# Reading an antibody interface on a DsrE family protein

The surface covered by this antibody Fv combined helices, loops and the edge of a strand on its target, a DsrE family protein from a Nitrospirota bacterium. It offered acidic and basic side chains, exposed backbone and a patch of leucines. All structures and binding effects described here came from computation rather than measurement.

Target sequence: MKNILLVIDGPPDGKTAEKLRMGVGLTLDDGNKVSALLIDEGVFTASGLAREDRPDRPAWYEIDKHLEIFGDLNIDLIAHEPSVRGRDLRLDRFGIRLAVDKEVSLLLENADIVIT

Starting Fv: VH: DVQLQESGPSLVKPSQTLSLTCSVTGDSISYEVSSWIRKFPGNRLEYMGYVRSSGNAYYNPSLKSRISITRDTSKNQYYLDLNSVTTEDTATYYCANYNLYYWGQGTLVTVSA VL: DIVLTQSPATLSVTPGNSVSLSCRASQSILISLHWYQQKSHESPRLLIKAAEILESGIPSRFSGSGSGTDFTLSINSVETEDFGMYFCQQNFFKPWTFGGGTKLEIK

This is the structural model for those sequences.
């Protein structure tokens, strides 16, 4: 079993959607523990604003779909709290745990695999 | 500010379903995840589960066959249903947000014949 | 499930003295350990998050430390309003769990 940490630090686009899909796939192997860290611009991934305001952007629909699957698969969603506060976002749609700077550093240090 | 308030019956008979409501003021629950926690006599706390804005829920495995957590966005309410209760389900029940920063005041539910 | 063991179960103290409360996790939870206070007839109140971050509005006589499995809540110069129950809570592994509590009471 490996602790795998997905780092989502960019906007909610096709690359972000691919990382989330990869995260779902990684849970299928040998009981890997998968977590996703939303940091910097990545905190917008769970905002929902892009989907409602821009319905013609399919990547964002796929993002919401995968975030819901994360909840069903018990993949931890973690958001860097300063990044959220600095952007005045509400990220409580998906059951997102807030993490302070030191916790983020420890998550990175303790992961077996970090996917950026 | 967000305020949470539990409501429901204070007495439930064994084998019945315990049903509680959490009313939320200050924000719409369309973007909120709410948790349920209970405190037993003797001060033991148990995290029961949460429901997401989508309606999908997480349940503590210790309760999974008996618990249902749901929501109604039009009423800004979250609901707890606990089936087939026994006297061991006597507790004070709290609702809270996902990160447990905000708690309701709690409601005592006694399970007694 | 992660077991959080709090000790002592009861701590009797004269106001003005300082105390430390212990919480030990059955395995590492990094710093995902939070402290709550609960006074009689009240709901739990978050004091400290992430082992050491004092919540807004909480008196500075409260402090927290630890990482991994061993965590401490310290209260410098206990005041009469501090008596009540103290719980640790972890949110690193689901299901999230609470410690059994420490009752802080007047000596």
């Amino acid at each position: 079993m490996k602790n795998i940490l997905l780092v989502i630090d960019g906007p909610p686009d096709g690359k972000t959607a691919e990382k989330l899909r990869m995260g779902v796939g990684l849970t299928l192997d040998d009981g890997n523990k998968v977590s996703a860290l939303l940091i910097d611009e990545g905190v917008f991934t769970a905002s929902g604003l892009a989907r409602e305001d821009r319905p013609d952007r399919p990547a964002w629909y796929e993002i919401d779909k995968h975030l819901e699957i994360f909840g069903d698969l018990n993949i931890d969603l973690i958001a860097h709290e300063p990044s959220v506060r600095g952007r005045d976002l509400r990220l409580d749609r998906f059951g997102i745990r807030l993490a302070v700077d030191k916790e983020v550093s420890l998550l990175l240090e303790n992961a077996d695999i970090v996917i950026t | 500010d967000v305020q949470l308030q539990e409501s429901g019956p204070s007495l439930v008979k064994p084998s019945q379903t315990l049903s509680l409501t959490c009313s939320v003021t200050g924000d719409s629950i369309s973007y909120e995840v709410s948790s349920w926690i209970r405190k037993f006599p003797g001060n033991r706390l148990e995290y029961m589960g949460y429901v997401r804005s989508s309606g999908n829920a997480y349940y503590n495995p210790s309760l999974k066959s008996r618990i249902s957590i749901t929501r109604d966005t039009s009423k800004n309410q979250y609901y707890l249903d606990l089936n087939s209760v026994t006297t061991e389900d006597t507790a004070t029940y709290y609702c809270a947000n996902y990160n447990l920063y905000y708690w309701g005041q709690g409601t005592l539910v006694t399970v007694s014949a | 499930d992660i077991v959080l063991t709090q000790s002592p179960a009861t701590l009797s103290v004269t106001p003005g003295n300082s105390v430390s409360l212990s919480c030990r996790a059955s395995q590492s939870i990094l710093i995902s350990l939070h402290w709550y206070q609960q006074k009689s007839h009240e709901s739990p109140r978050l004091l400290i998050k992430a082992a050491e971050i004092l919540e807004s509005g909480i008196p500075s006589r409260f402090s927290g430390s630890g990482s991994g499995t061993d965590f401490t809540l310290s209260i410098n110069s206990v005041e009469t309003e501090d008596f009540g129950m103290y719980f640790c809570q972890q949110n690193f592994f689901k299901p999230w769990t609470f410690g059994g509590g420490t009752k802080l009471e007047i000596k």

Numbering runs sequentially along each chain rather than following an antibody scheme. Binder residues carry HC (heavy chain) or LC (light chain), and unprefixed residues belong to the target. Each mutant was made from, and compared with, the best design so far.

## 1. HC S28I with LC S32Y

HC Ser28 grazed Arg90, and LC Ser32 hydrogen-bonded to Glu103. Predicted affinity fell sharply, and the starting design stayed.

No reliable pose emerged. A tyrosine may have been too large for the serine's place beside Glu103, although the HC mutation could also have contributed.

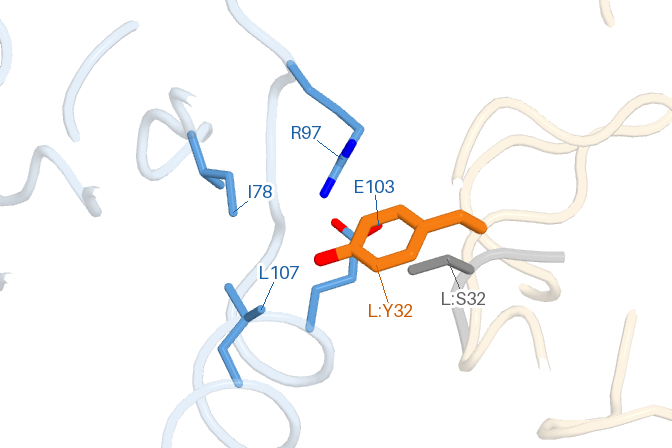
LC S32Y near Arg97, Glu103 and Leu107, with the old side chain gray, the new one orange and target residues blue. In every panel, a dashed line is a polar contact in that particular model; only those that persist from model to model count as bonds in the text.

## 2. HC N99R with LC A50M/F92M

HC Asn99 hydrogen-bonded to the backbone of Ile96 and Leu98. LC Ala50 brushed Val100, and LC Phe92 brushed Asp76, Arg97 and Leu107. Predicted recognition of the target was far poorer.

The model could not place this mutant with confidence. Putting an arginine close to Arg97 may have traded backbone bonds for charge repulsion.

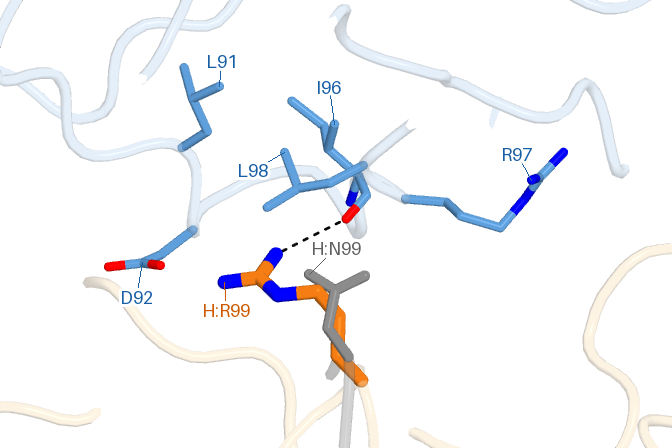
HC N99R near Asp92, Ile96, Arg97 and Leu98.

## 3. HC E32G/V33T/Y98F

HC Glu32 lay against the like-charged Asp92, and HC Val33 against Gly95. HC Tyr98 covered Gly95, Ile96 and Arg97 and bonded to the Gly95 backbone. These mutations boosted predicted affinity and were carried forward.

Glycine removed the acidic pairing, HC Thr33 bonded to the backbone of Arg93 and Gly95, and HC Phe98 kept the ring's packing without its hydrogen bond. HC Asp27 gained a salt bridge to Arg93, while HC Arg52 shifted toward Leu49 and Gly95. Less repulsion and better backbone pairing probably helped, but no mutation was tested alone.

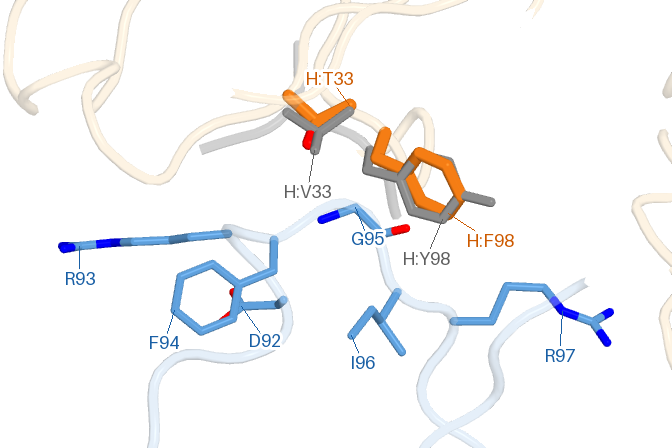
HC V33T/Y98F beside the stretch from Asp92 to Arg97.

## 4. HC G32K/R52K/S54R

HC Gly32 skimmed Arg93. HC Arg52 touched Leu49 and bonded to the Gly95 backbone, while HC Ser54 paired with the Leu49 backbone. When introduced, these mutations severely impaired predicted binding.

No dependable pose was found. Long, positive side chains replacing two small residues may have crowded the region around Arg93.

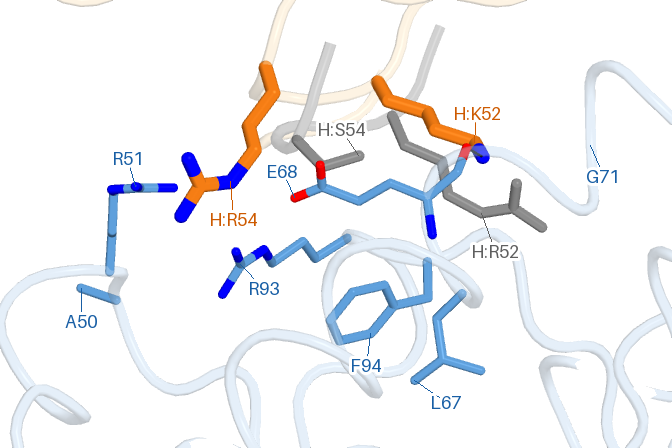
HC R52K/S54R near Glu68, Gly71, Arg93 and Phe94.

## 5. HC D27W/N56S/F98Y

HC Asp27 formed a salt bridge with Arg93, HC Asn56 lightly touched Glu68, Gly71 and Asp72, and HC Phe98 covered Gly95 through Arg97. The mutant was predicted to grip the target far worse.

HC Ser56 bonded to Glu68 and HC Tyr98 to the Gly95 backbone, but the Arg93 salt bridge and the ring's contact with Arg97 disappeared. The new hydrogen bonds apparently did not repay the losses.

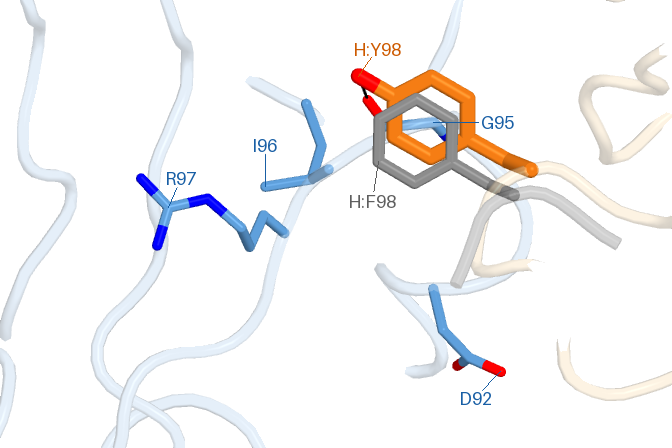
HC F98Y beside Gly95, Ile96 and Arg97.

## 6. HC Y31I/R52N with LC N91Y

HC Tyr31 rested against Glu52, Arg93 and Phe94, HC Arg52 against Leu49 and Gly95, and LC Asn91 against Arg97, to which its backbone bonded. Modelling suggested much weaker binding.

The pose shifted. LC Tyr91 added a bond to Glu103, but HC Ile31 only grazed Asp92, HC Asn52 touched just Phe94, and the HC Asp27 salt bridge broke. Shrinking two HC side chains may have cost more than the LC gained.

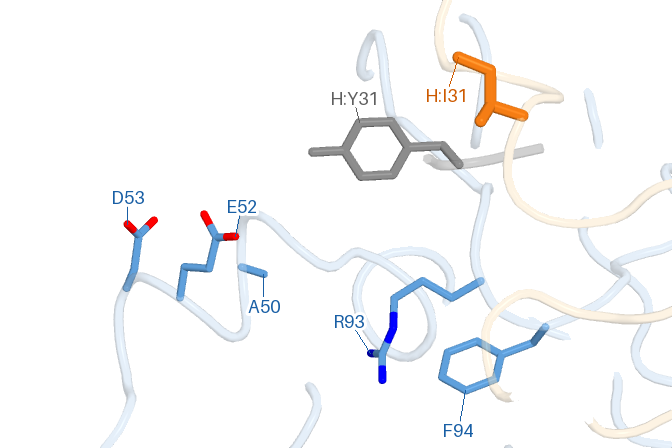
HC Y31I near the target's Glu52, Arg93 and Phe94.

## 7. HC Y31D/N99Y

HC Tyr31 still lay against Glu52, Arg93 and Phe94, while HC Asn99 now had no stable contact. Predicted affinity was essentially flat, so the mutant was not kept.

The pose nevertheless moved. HC Asp31 met Arg90, and HC Tyr99 lay along Asp92, Arg97 and Leu98, bonding to the backbone of Asp92 and Ile96. HC Arg52 regained a salt bridge to Glu68 as HC Asp27 lost its bridge to Arg93. Gains and losses seem to have cancelled.

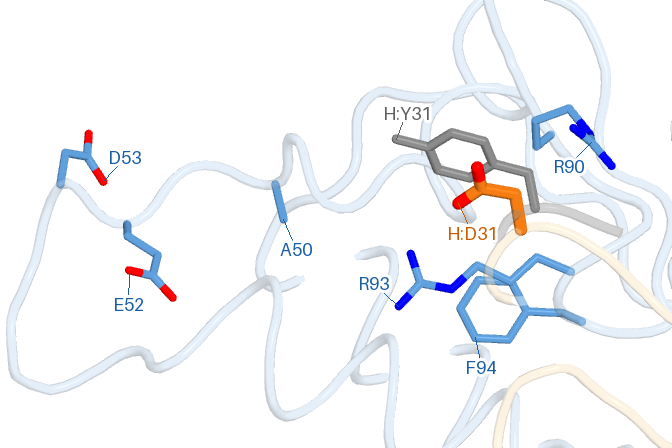
HC Y31D near the target's Glu52, Arg90, Arg93 and Phe94.

## 8. HC Y31D/N99Y with LC I53V/F93Q

The same HC pair was joined by mutations at LC Ile53, which touched Val100, and LC Phe93, which touched Lys33. Predicted recognition was better, and all four were carried forward.

The HC contacts matched those of the previous mutant, so the LC pair evidently made the difference in this setting. Yet LC Val53 only brushed Val100 and LC Gln93 had no lasting partner, so the contacts did not explain the gain.

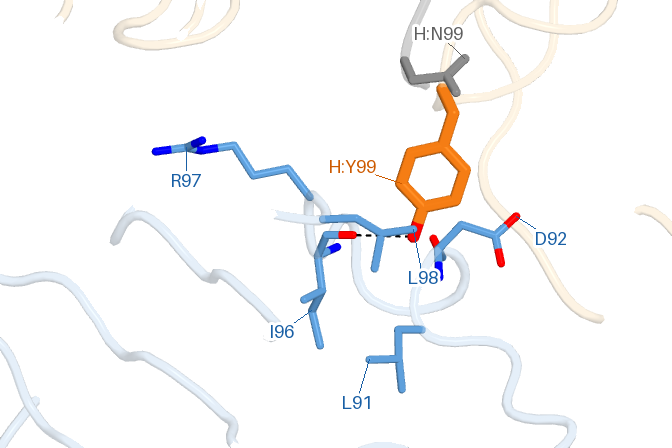
HC N99Y beside Asp92, Ile96, Arg97 and Leu98.

## 9. HC S53K/S54L

HC Ser53 grazed Arg93, and HC Ser54 now hydrogen-bonded to Glu68. These mutations badly compromised predicted affinity.

HC Lys53 found no partner. HC Leu54 settled against Leu49, Phe94 and Ile96, while HC Arg52 lost its Glu68 salt bridge and HC Asp31 left Arg90. Hydrophobic packing seemed a poor substitute for the polar network.

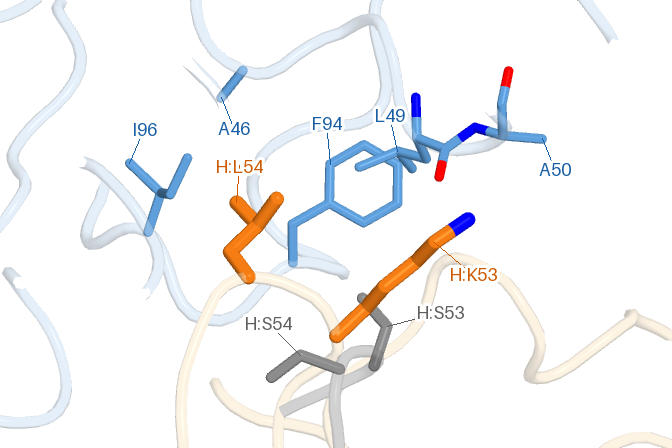
HC S53K/S54L near Leu49, Phe94 and Ile96, with the old binder laid onto the new pose.

## 10. HC D31W/F98R with LC S32R

HC Asp31 contacted Arg90, HC Phe98 covered Asp92, Gly95 and Ile96, and LC Ser32 bonded to Glu103. Introducing these mutations greatly impaired predicted binding.

The complex could not be modelled confidently. Although both new arginines had acidic residues nearby, they may have been too long to fit, as may the bulky tryptophan.

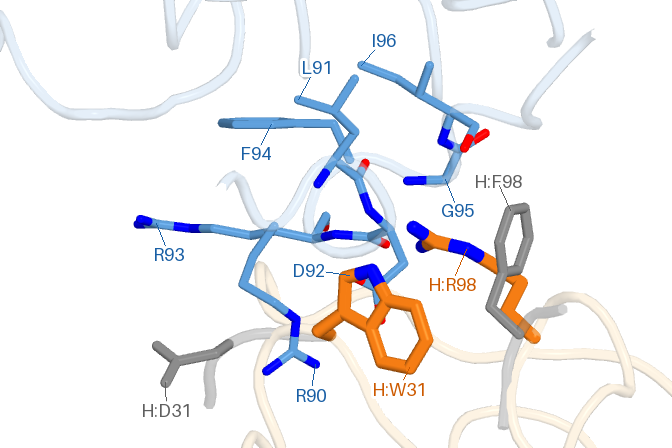
HC D31W/F98R beside the stretch from Arg90 to Ile96, with the mutant laid onto the earlier design's pose.

## 11. HC G32Y/S54N with LC I31N

HC Gly32 skimmed Arg90, Asp92 and Arg93, HC Ser54 bonded to Glu68, and LC Ile31 nestled against Lys102, Glu103 and Leu106. The expected grip on the target was far worse.

No trustworthy pose resulted. Asparagine would offer the helix less nonpolar surface than isoleucine, but either HC enlargement could equally have been responsible.

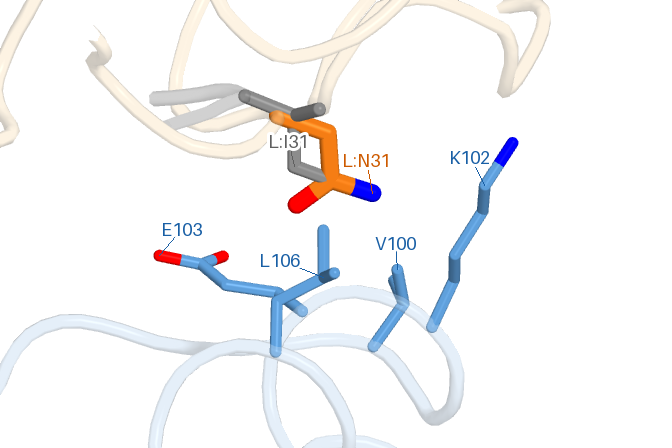
LC I31N beside Lys102, Glu103 and Leu106.

## 12. HC R52H/S54K

HC Arg52 formed salt bridges with Glu68 and Asp72 and lay against Gly71 and Phe94, while HC Ser54 bonded to Glu68. The prediction pointed to much weaker binding.

Both new side chains touched Phe94, and HC His52 also bonded to the Arg93 backbone, but neither engaged the acids. Histidine probably lacked arginine's reach and charge, and the added lysine did not take over its role.

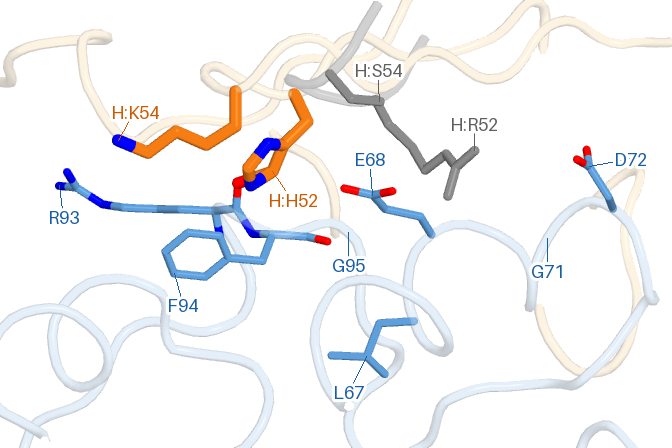
HC R52H/S54K near Glu68, Asp72, Arg93 and Phe94.

## 13. HC S34W/S53A

HC Ser34 had no consistent target contact, and HC Ser53 only brushed Arg93. Predicted affinity rose, and this became the best design so far.

HC Ala53 sat against Arg93 and paired with its backbone, whereas HC Trp34 merely grazed Arg90. New backbone bonds joined HC Ser30 to Arg93 and HC Thr33 to Asp92. The pair may have seated the HC loops more snugly, though their separate contributions were unknown.

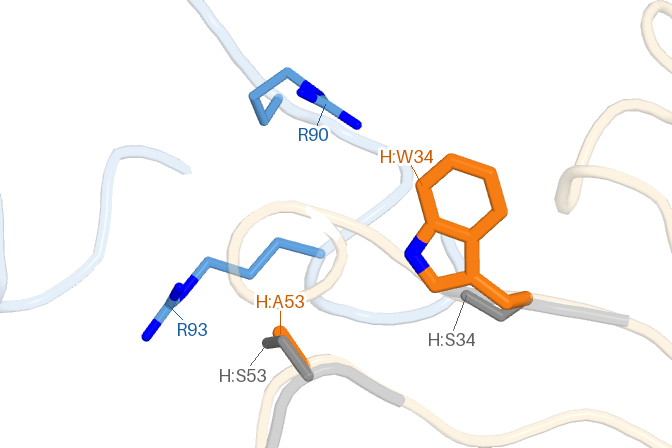
HC S34W/S53A near Arg90 and Arg93.

## 14. HC G32F/S54Q

HC Gly32 lay lightly against Arg90, Asp92 and Arg93, and HC Ser54 bonded to Glu68. Computed recognition of the target was far poorer.

HC Phe32 pressed against Arg90 and Asp92, while HC Gln54 touched Phe94 instead of Glu68. HC Asp31 gained a salt bridge to Arg93, but the HC Arg52 bridge to Glu68 and the backbone bonds from HC Ser30 and HC Asp31 vanished. Added bulk probably displaced the loops.

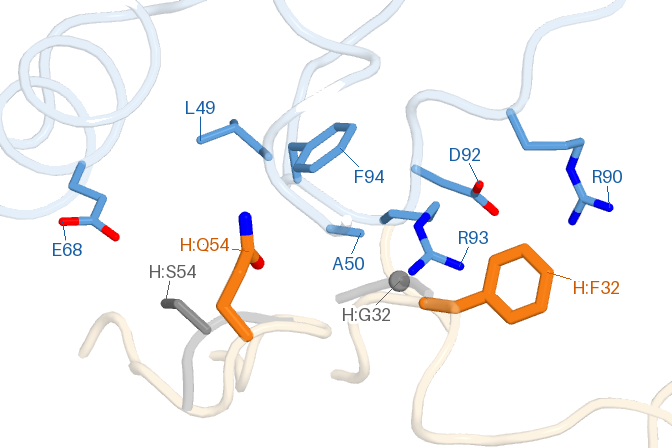
HC G32F/S54Q near Glu68, Arg90, Asp92 and Phe94.

## 15. HC T33W/Y99D

HC Thr33 bonded to the Asp92 backbone. HC Tyr99 bonded to the backbone of Asp92 and Ile96 and lay along Arg97 and Leu98. These mutations heavily compromised predicted affinity.

The model gave no convincing pose. Tryptophan may have obstructed the close backbone approach, while aspartate removed a ring and brought negative charge toward Asp92.

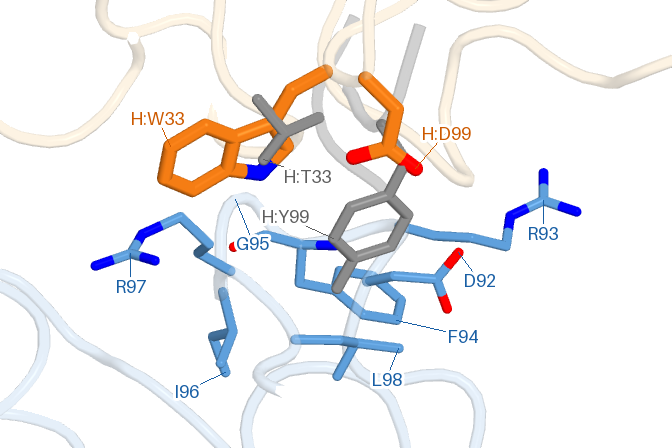
HC T33W/Y99D beside the stretch from Asp92 to Leu98.

## 16. HC G32D with LC I31L/N91Q

HC Gly32 skimmed Arg90, Asp92 and Arg93, LC Ile31 lay against Lys102, Glu103 and Leu106, and LC Asn91 grazed Arg97. Once introduced, these mutations strongly impaired predicted binding.

Both LC replacements kept their predecessors' contacts. HC Asp32 formed a salt bridge with Arg90 but also pressed against Asp92, and HC Tyr99 lost its bond to the Asp92 backbone. Repulsion at HC position 32 was the likeliest cause.

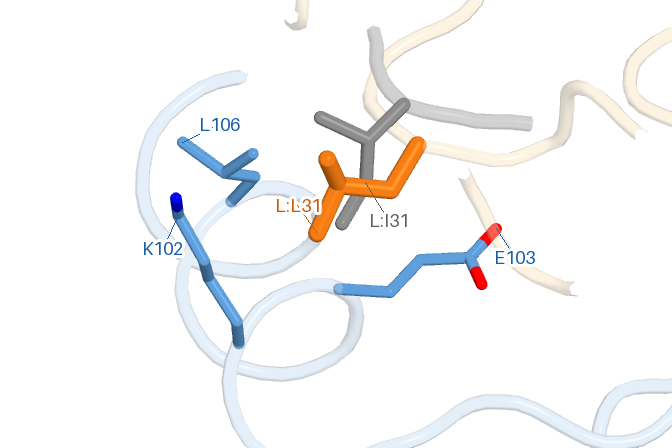
LC I31L beside Lys102, Glu103 and Leu106.

## 17. HC R52I/S54L with LC S32A

HC Arg52 bridged Glu68 and Asp72, HC Ser54 bonded to Glu68, and LC Ser32 bonded to Glu103. This mutant was predicted to grip the target worse.

HC Ile52 kept only the Phe94 contact, HC Leu54 had no steady partner, and LC Ala32 just brushed Glu103. HC Asn56 also released Glu68. The nonpolar replacements could not bond to the acids, which probably explained the decline.

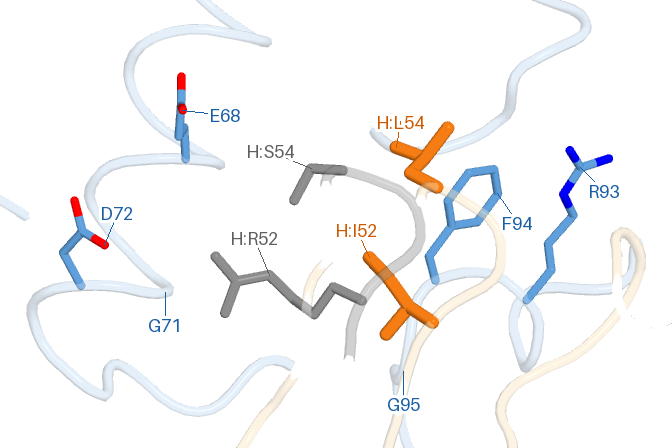
HC R52I/S54L near Glu68, Asp72 and Phe94.

## 18. HC S30T/G32E/W34S/F98Y

HC Ser30 made a backbone bond to Arg93, HC Gly32 and HC Trp34 both grazed Arg90, and HC Phe98 covered Asp92, Gly95 and Ile96. Modelling indicated much weaker binding.

HC Thr30 and HC Ser34 made no stable contacts. HC Glu32 bridged to Arg90 but again crowded Asp92. HC Tyr98 bonded to the Gly95 backbone, while HC Tyr99 lost its Asp92 bond and Arg97 contact. Restoring three starting residues probably undid the fit around Asp92.

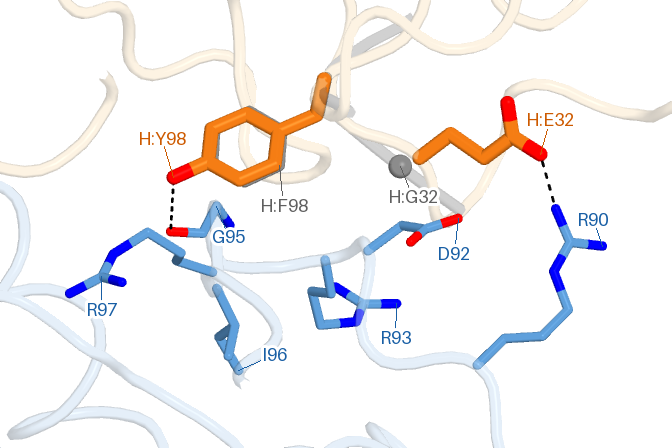
HC G32E/F98Y near Arg90, Asp92, Gly95 and Ile96.

## What this target wants from a binder

The best design overall was mutant 13, carrying HC Y31D/E32G/V33T/S34W/S53A/Y98F/N99Y and LC I53V/F93Q. Its interface was modelled with confidence, and its predicted binding was far better than that of the start.

Final Fv: VH: DVQLQESGPSLVKPSQTLSLTCSVTGDSISDGTWSWIRKFPGNRLEYMGYVRASGNAYYNPSLKSRISITRDTSKNQYYLDLNSVTTEDTATYYCANFYLYYWGQGTLVTVSA VL: DIVLTQSPATLSVTPGNSVSLSCRASQSILISLHWYQQKSHESPRLLIKAAEVLESGIPSRFSGSGSGTDFTLSINSVETEDFGMYFCQQNFQKPWTFGGGTKLEIK

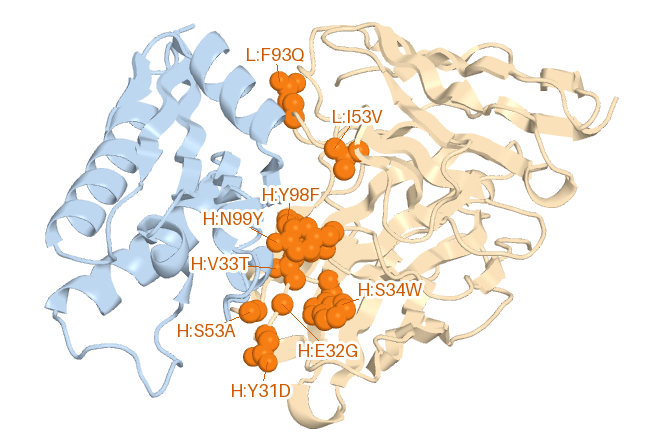
The whole final complex, with the target pale blue, the binder pale orange and side chains that differ from the start as orange spheres.

The predictions favored a close approach to the backbone from Arg90 to Leu98. Small residues served there (HC Gly32, Thr33 and Ala53), together with aromatic rings (HC Phe98 and Tyr99) and acids facing Arg90 (HC Asp27 and Asp31). At Glu68 and Asp72, they favored the long, positive HC Arg52, supported by the short hydrogen-bond donors HC Ser54 and Asn56.

On the light chain, the favored design kept nonpolar LC Leu30 and Ile31 against the helix bearing Leu106, and a small donor, LC Ser32, at Glu103. LC Lys49 and LC Glu52, never varied, formed salt bridges with Glu81 and Lys102.

Because mutations always came in groups, the warnings rest on recurring patterns. The predictions disfavored bulk or charge at HC position 32, larger residues at HC position 54 or LC position 32, charged residues at HC position 99, and every tested replacement of HC Arg52. A new salt bridge or hydrophobic contact generally did not pay when it came at the expense of backbone pairing or the network around Glu68.